# Changing a minibinder against a Clostridia nucleotidyltransferase domain protein

The target is a nucleotidyltransferase domain protein from Clostridia.

Target sequence: MDSRNVIRNIAEKYNLQSVGIFGSRSRGDNREDSDYDIFVIGSLSLDEELKLESELENLLNDNVDVVKINENTDKLLLKNIVNDAEVIYSKNNAFENLYKFIERFFIENSDFIHRRETDLID

Starting binder: SSFEELMIILIYYLMMLIYYYRAYKARVADGDGDDDEEIIELLRRFVMMYVRKIKRTLRAIRRQ

Backbone model:
Amino acid sequence: MDSRNVIRNIAEKYNLQSVGIFGSRSRGDNREDSDYDIFVIGSLSLDEELKLESELENLLNDNVDVVKINENTDKLLLKNIVNDAEVIYSKNNAFENLYKFIERFFIENSDFIHRRETDLID
Amino acid sequence: SSFEELMIILIYYLMMLIYYYRAYKARVADGDGDDDEEIIELLRRFVMMYVRKIKRTLRAIRRQ
Repeated sequence: MDSRNVIRNIAEKYNLQSVGIFGSRSRGDNREDSDYDIFVIGSLSLDEELKLESELENLLNDNVDVVKINENTDKLLLKNIVNDAEVIYSKNNAFENLYKFIERFFIENSDFIHRRETDLID
Repeated sequence: SSFEELMIILIYYLMMLIYYYRAYKARVADGDGDDDEEIIELLRRFVMMYVRKIKRTLRAIRRQ
């Protein structure tokens, strides 16, 4: 079974709002021993998150790291994930809304960074 | 040796995993406010981080 179909089926089992691949596997520069980096959006307990990760490792026969993301996720991590994302599915615009959130977050903070650079010139 | 160093690191990560998992479960059981949601989320992230560290260490041990 194709890896994306495996990930989709498991994500649907857990009623996730969105799931996708990021990191080296999404960019196509993975090595044979690289982990699958999989983001999930949705309501999961810690025990469900651990079980989901283990099930994916068994079905993919590979190392898997599942990263649950939301608006409270570290903003640099979140930016990196959404910029590298290969989205398998997204219900109710869950991924798209998070993408818009982090894009806006960094636009609003870019003025502060630009202003600091101008101050240093003086 | 390299194997002994990896086993020591593995034991440390297991101790950290157990500590943070217990802290998470205790906070979830006692949580009754918005402040606890931020702490619970942080503890969840630490648990997942140490799970990843353990998996990488086990992989390194197998390559010995």

None of these binders was made or tested; all structures and binding effects are predictions.

Step 1. Tyr24, in the binder's first helix, rests against target Leu46 and changes to His. For binding to the target, this is predicted to be harmful. His24 finds no stable partner, and binder Tyr21 loses hold of target Leu46 and Asp47. The smaller, more polar ring probably covers the leucine poorly. The starting design remains the running best.

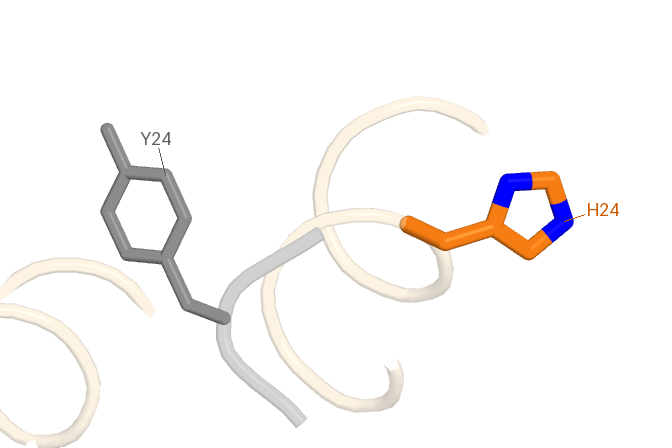
Tyr24 to His, with the old side chain gray and the new one orange; target residues, blue in these close-ups, are too distant to appear here. Throughout, dashed lines are the polar contacts of just the one model drawn; the text goes by what most predictions agree on, which may be fewer bonds.

Step 2. Arg44, in the binder's second helix, changes to Glu. The arginine touches target Leu46 and forms a salt bridge with Glu49, but lies beside the positive Lys68. The change is predicted to help binding. Glu44 keeps the Leu46 contact and pairs with Lys68, so turning repulsion into attraction likely outweighs the lost bridge. This design becomes the running best.

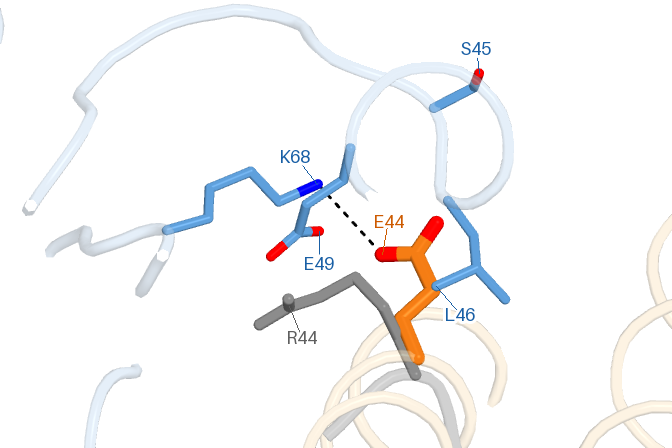
Arg44 to Glu, with target Leu46, Glu49 and Lys68.

Step 3. Binder Leu17 changes to Phe, Val47 to Thr and Lys55 to Arg. Leu17, in the first helix, has no lasting contact. In the second, Val47 touches target Leu46, while Lys55 pairs with Glu53, Glu57 and Asp65 and hydrogen-bonds to the Val64 backbone. In our computational screen, the trio is predicted to weaken binding sharply. Phe17 finds no partner and Thr47 stays on Leu46. Arg55 gives up Asp65 and Val64, a plausible cost, though no change is isolated. All are discarded.

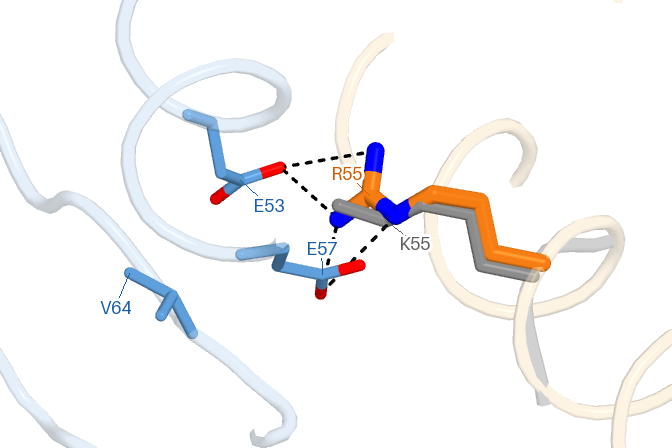
Lys55 to Arg, with target Glu53, Glu57 and Val64.

Step 4. In the binder's second helix, Val47 changes to Leu, Met48 to Tyr and Arg56 to His. Val47 touches target Leu46, Met48 lies across Leu46, Glu49 and Leu50, and Arg56 pairs with Asp35 and Asp65. The set is expected to weaken binding greatly. The binder shifts, Tyr48 meets target Val67 instead, and Leu47 and His56 lose contact. Giving up both leucine packing and salt bridges probably explains the drop, and the running best stands.

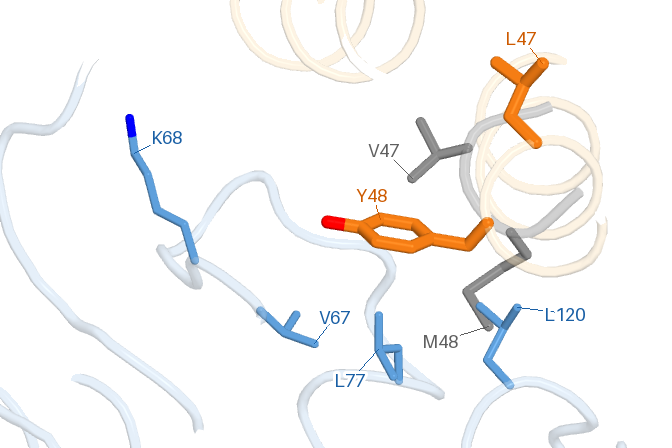
Met48 to Tyr and Val47 to Leu, with target Val67, Lys68, Leu77 and Leu120.

Step 5. Binder Arg22 changes to Asn, Lys55 to Arg and Arg63 to Ala. Only Lys55 has stable contacts in the running best, with three target acids and the Val64 backbone. For binding, the combination is predicted to be very harmful. No reliable bound arrangement emerges, so contacts cannot explain the result, and the changes are dropped.

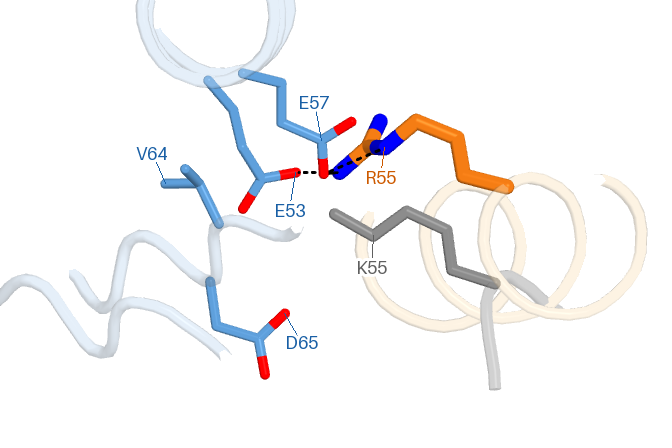
Lys55 to Arg, with target Glu53, Glu57, Val64 and Asp65.

Step 6. Glu41, in the binder's second helix, hydrogen-bonds to target Asn70 and changes to Ile. The change is predicted to hurt binding badly. Ile41 leans on target Asn72, the binder moves, and its Tyr21 and Tyr24 lose their contacts with target Asp47 and Leu46, respectively. A hydrophobic side chain cannot make the hydrogen bond and may favor a poorer placement. Glu41 stays.

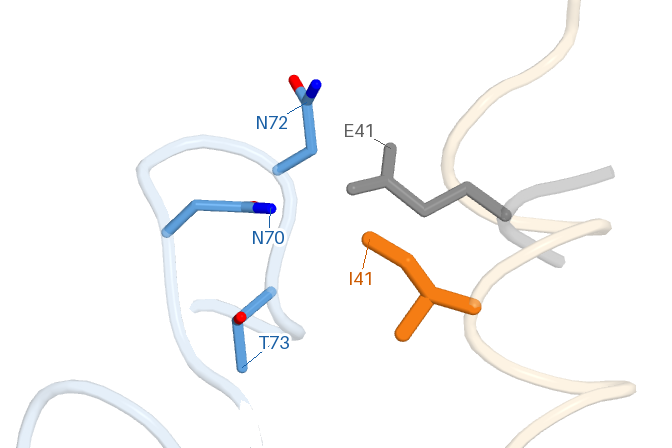
Glu41 to Ile, with target Asn70, Asn72 and Thr73.

Step 7. Binder Tyr24 changes to Arg, Glu44 to Thr and Arg63 to Lys. Tyr24 and Glu44 both touch target Leu46, Glu44 also pairs with Lys68, and Arg63 has no steady partner. The screen predicts much weaker binding. The binder cannot be placed with confidence. Removing an aromatic ring and a charge pair together may be responsible, and the running best is unchanged.

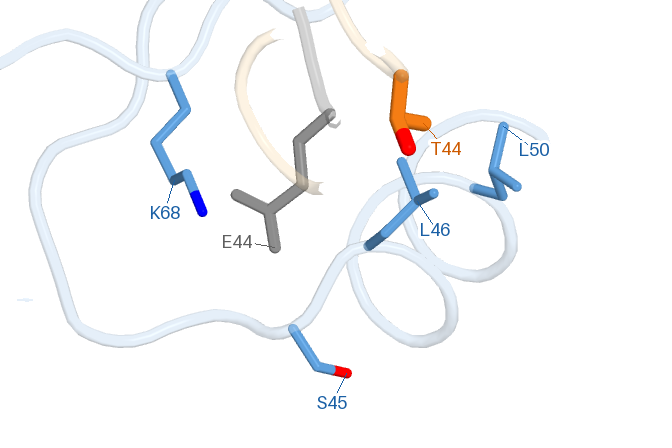
Glu44 to Thr, overlaid on the earlier complex, with target Leu46, Leu50 and Lys68.

Step 8. Binder Lys55, which links target Glu53, Glu57, Asp65 and the Val64 backbone, changes to Arg on its own. This is expected to weaken binding greatly. Arg55 lies along the two glutamates but loses Asp65 and Val64, while binder Arg59 lets go of target Asp35 and Asn63. Despite the equal charge, the broader arginine tip apparently fits poorly in this arrangement. Lys55 is retained.

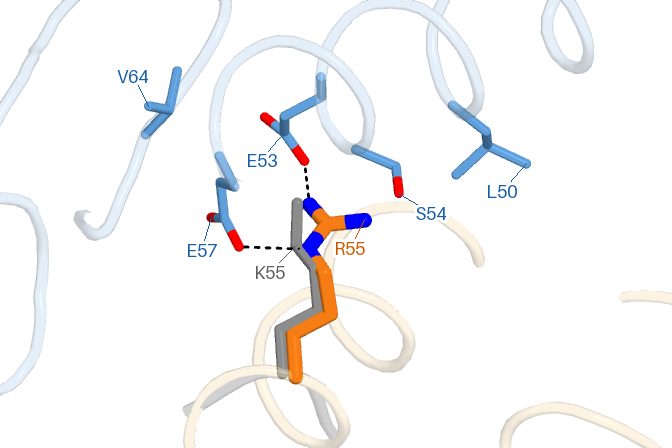
Lys55 to Arg, with target Glu53, Ser54, Glu57 and Val64.

Step 9. Binder Tyr24 changes to Leu, Lys55 to Arg and Arg56 to Lys. The old residues respectively cover target Leu46, link the acids around Glu57, and pair with Asp35 and Asp65. For binding, the set is predicted to be severely harmful. No dependable complex is found. Arg55 could account for much of this, given step 8, and nothing carries forward.

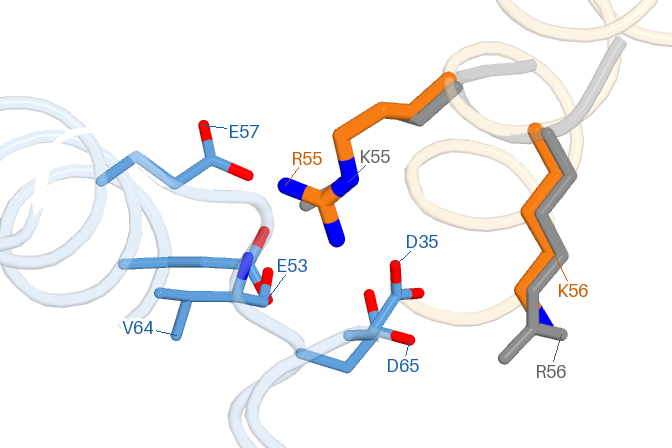
Lys55 to Arg and Arg56 to Lys, overlaid on the earlier complex, with target Asp35, Glu53, Glu57 and Asp65.

Step 10. Binder Arg22 changes to Asn, Val51 to Ala and Lys55 to Arg. Arg22, in the first helix, has no partner; Val51, in the second, grazes target Leu50 and Glu53; and Lys55 holds its three acids. Together the changes are predicted to help binding, giving a new running best. The binder resettles, with Arg55 along target Glu53, Ser54 and Glu57, although Glu44 loses target Lys68. Binder Val47 now reaches Leu50, and Met48 and Arg52 press on Glu53. Asn22 and Arg55 fared badly in step 5, so the small Ala51 may permit a fit that suits arginine, though it is never tried alone.

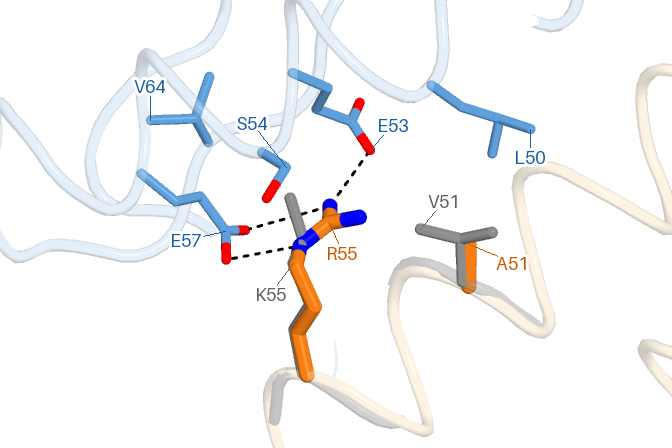
Lys55 to Arg and Val51 to Ala, with target Leu50, Glu53, Ser54 and Glu57.

Step 11. Binder Val47, now against target Leu46 and Leu50, changes to Thr. The screen predicts weaker binding. Thr47 touches both leucines still, so the contacts reveal little. Putting a hydroxyl in place of a methyl beside hydrophobic side chains may carry a cost. The running best keeps Val47.

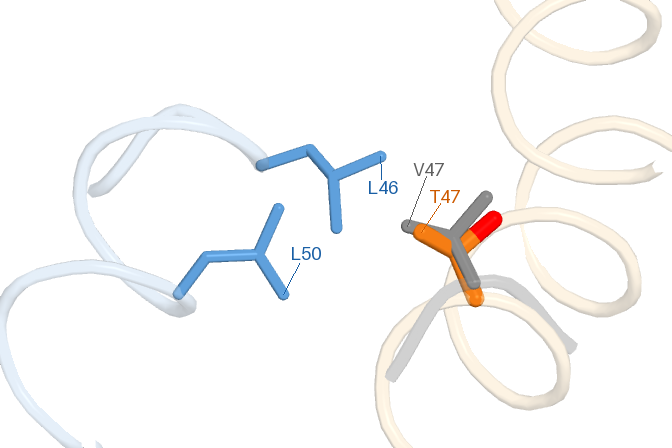
Val47 to Thr, with target Leu46 and Leu50.

Step 12. Binder Arg52 changes to Asn, and Arg55 and Arg59 to Lys. Arg52 bridges target Glu53 and Asp65 and bonds to the Val66 backbone, Arg55 pairs with Glu53 and Glu57, and Arg59 meets Asp62 and Asn63. The set is expected to weaken binding. Lys55 keeps both salt bridges and Lys59 keeps Asn63, but neutral Asn52 offers only hydrogen bonds to Glu53 and Asp65. That lost charge is a likely cause, and the set is discarded.

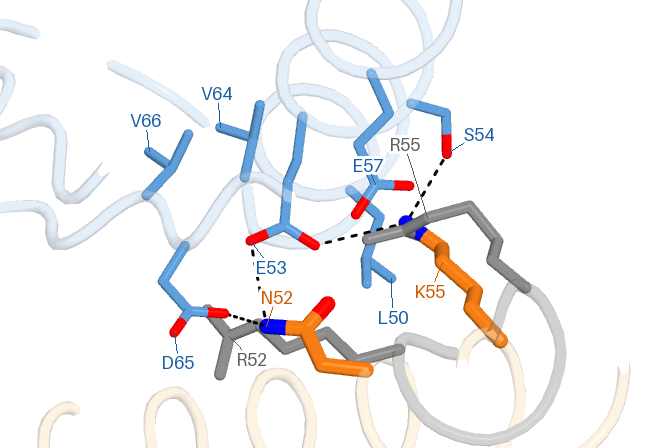
Arg55 to Lys and Arg52 to Asn, with target Glu53, Glu57, Asp65 and Val66.

Step 13. Binder Tyr21 changes to Leu, Tyr24 to Ile and Arg55 to Tyr. Both tyrosines cover target Leu46, Tyr21 also hydrogen-bonds to Asp47, and Arg55 pairs with Glu53 and Glu57. For binding, this is predicted to be very harmful. No credible docking results, perhaps because both ends of the interface are weakened at once. The running best stands.

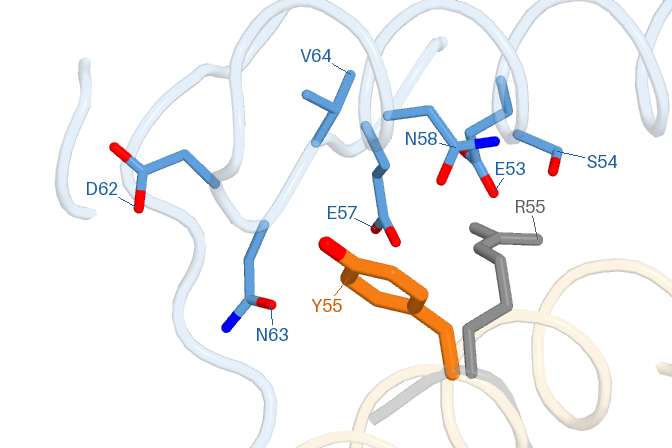
Arg55 to Tyr, overlaid on the earlier complex, with target Glu53, Ser54 and Glu57.

Step 14. Binder Glu44, which touches target Leu46, changes to Trp, while Arg52 and Arg56 change to Tyr. Between them, these arginines hold target Glu53, Glu57, Asp65 and the Val64 and Val66 backbones. The changes are predicted to hurt binding severely. The binder's position becomes uncertain; bulky neutral rings presumably cannot replace positive charges on this acidic surface. None is kept.

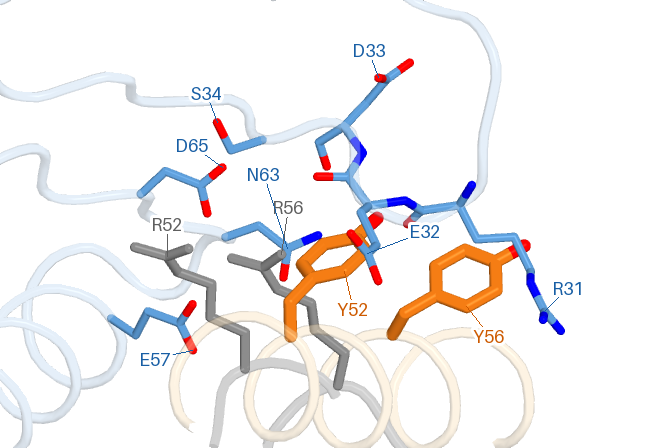
Arg56 to Tyr and Arg52 to Tyr, overlaid on the earlier complex, with target Asp33, Glu57, Asn63 and Asp65.

Step 15. Binder Leu17 changes to Phe, Glu44 to Arg and Val47 to Thr. Leu17 has no stable partner, Glu44 touches only target Leu46, and Val47 meets Leu46 and Leu50. The screen predicts stronger binding, and this becomes the running best. Phe17 and binder Tyr21 now reach target Leu50, and binder Lys25 pairs with Asp47. Arg44 bridges to Glu49, though again near Lys68, and Thr47 keeps both leucines. Since Thr47 alone was unfavorable, the gain probably comes from Phe17, Arg44 or the combination. Glu44 had already lost its salt bridge, which may make reversing step 2 affordable.

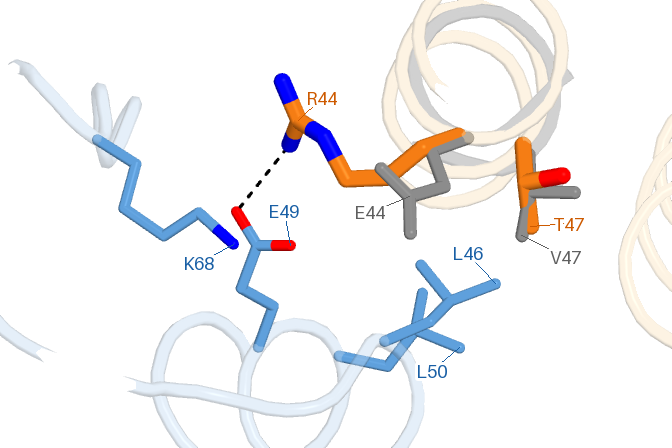
Glu44 to Arg and Val47 to Thr, with target Leu46, Glu49, Leu50 and Lys68.

Step 16. Binder Met15 changes to Ala, Lys25 to Arg and Met48 to Leu. In the first helix, Met15 has no target partner and Lys25 pairs with Asp47; Met48 spans target Leu46, Glu49, Leu50 and Glu53. The set is expected to leave binding about as is. Arg25 loses the salt bridge, but Leu48 keeps every partner except Glu53, perhaps preserving the packing that matters. The changes are not adopted.

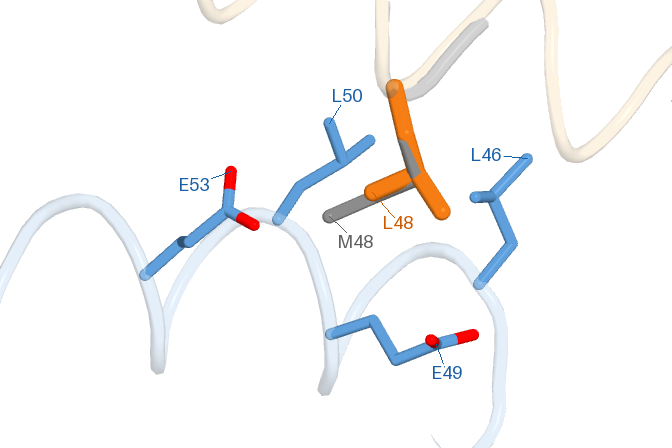
Met48 to Leu, with target Leu46, Glu49, Leu50 and Glu53.

Step 17. Arg59, late in the binder's second helix, pairs with target Glu57, hydrogen-bonds to Asn63 and changes to Lys. For binding, this is predicted to be largely inconsequential. Lys59 makes both interactions, suggesting either positive side chain serves. The running best keeps Arg59.

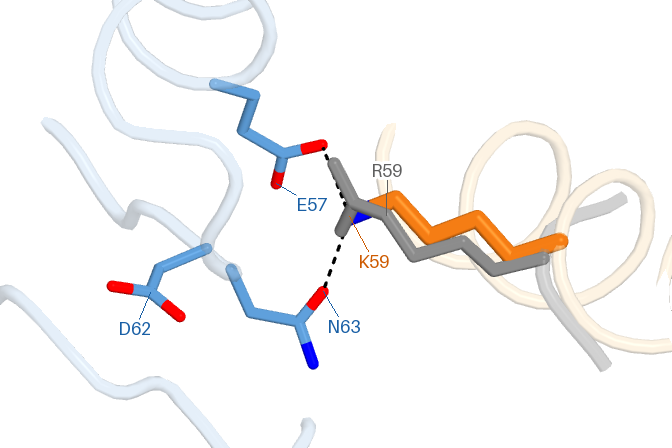
Arg59 to Lys, with target Glu57, Asp62 and Asn63.

The best design overall comes from step 15 and is predicted to bind far better than the start, with a confidently modelled interface. It carries Leu17 to Phe, Arg22 to Asn, Val47 to Thr, Val51 to Ala and Lys55 to Arg.

Final binder: SSFEELMIILIYYLMMFIYYYNAYKARVADGDGDDDEEIIELLRRFTMMYARKIRRTLRAIRRQ

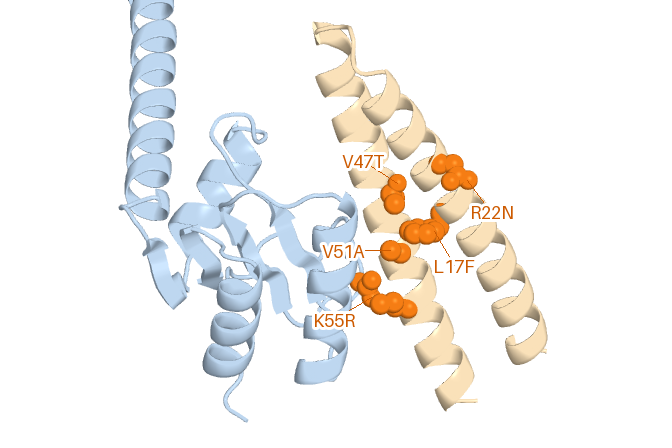
The final complex, with the target pale blue, the binder pale orange and side chains that differ from the start as orange spheres.

The predictions favor a binder that covers target Leu46 and Leu50 with aromatic rings at positions 17, 21 and 24 and a Met or Leu at 48. Tyr21 adds a hydrogen bond to target Asp47. Against the acidic patch of target Glu53, Glu57 and Asp65, they favor positive side chains: Arg at binder positions 52 and 56, and Arg or Lys at 59.

Other preferences depend on context. Binder Arg55 is favored only in designs with the small Ala51, and Thr47 only alongside Phe17 and Arg44. Position 44 can pair with target Lys68 as Glu or with Glu49 as Arg. The predictions argue against replacing the binder's Tyr24 with His or its Glu41 with Ile, and against combinations that remove the tyrosines or put neutral residues opposite the target's acids.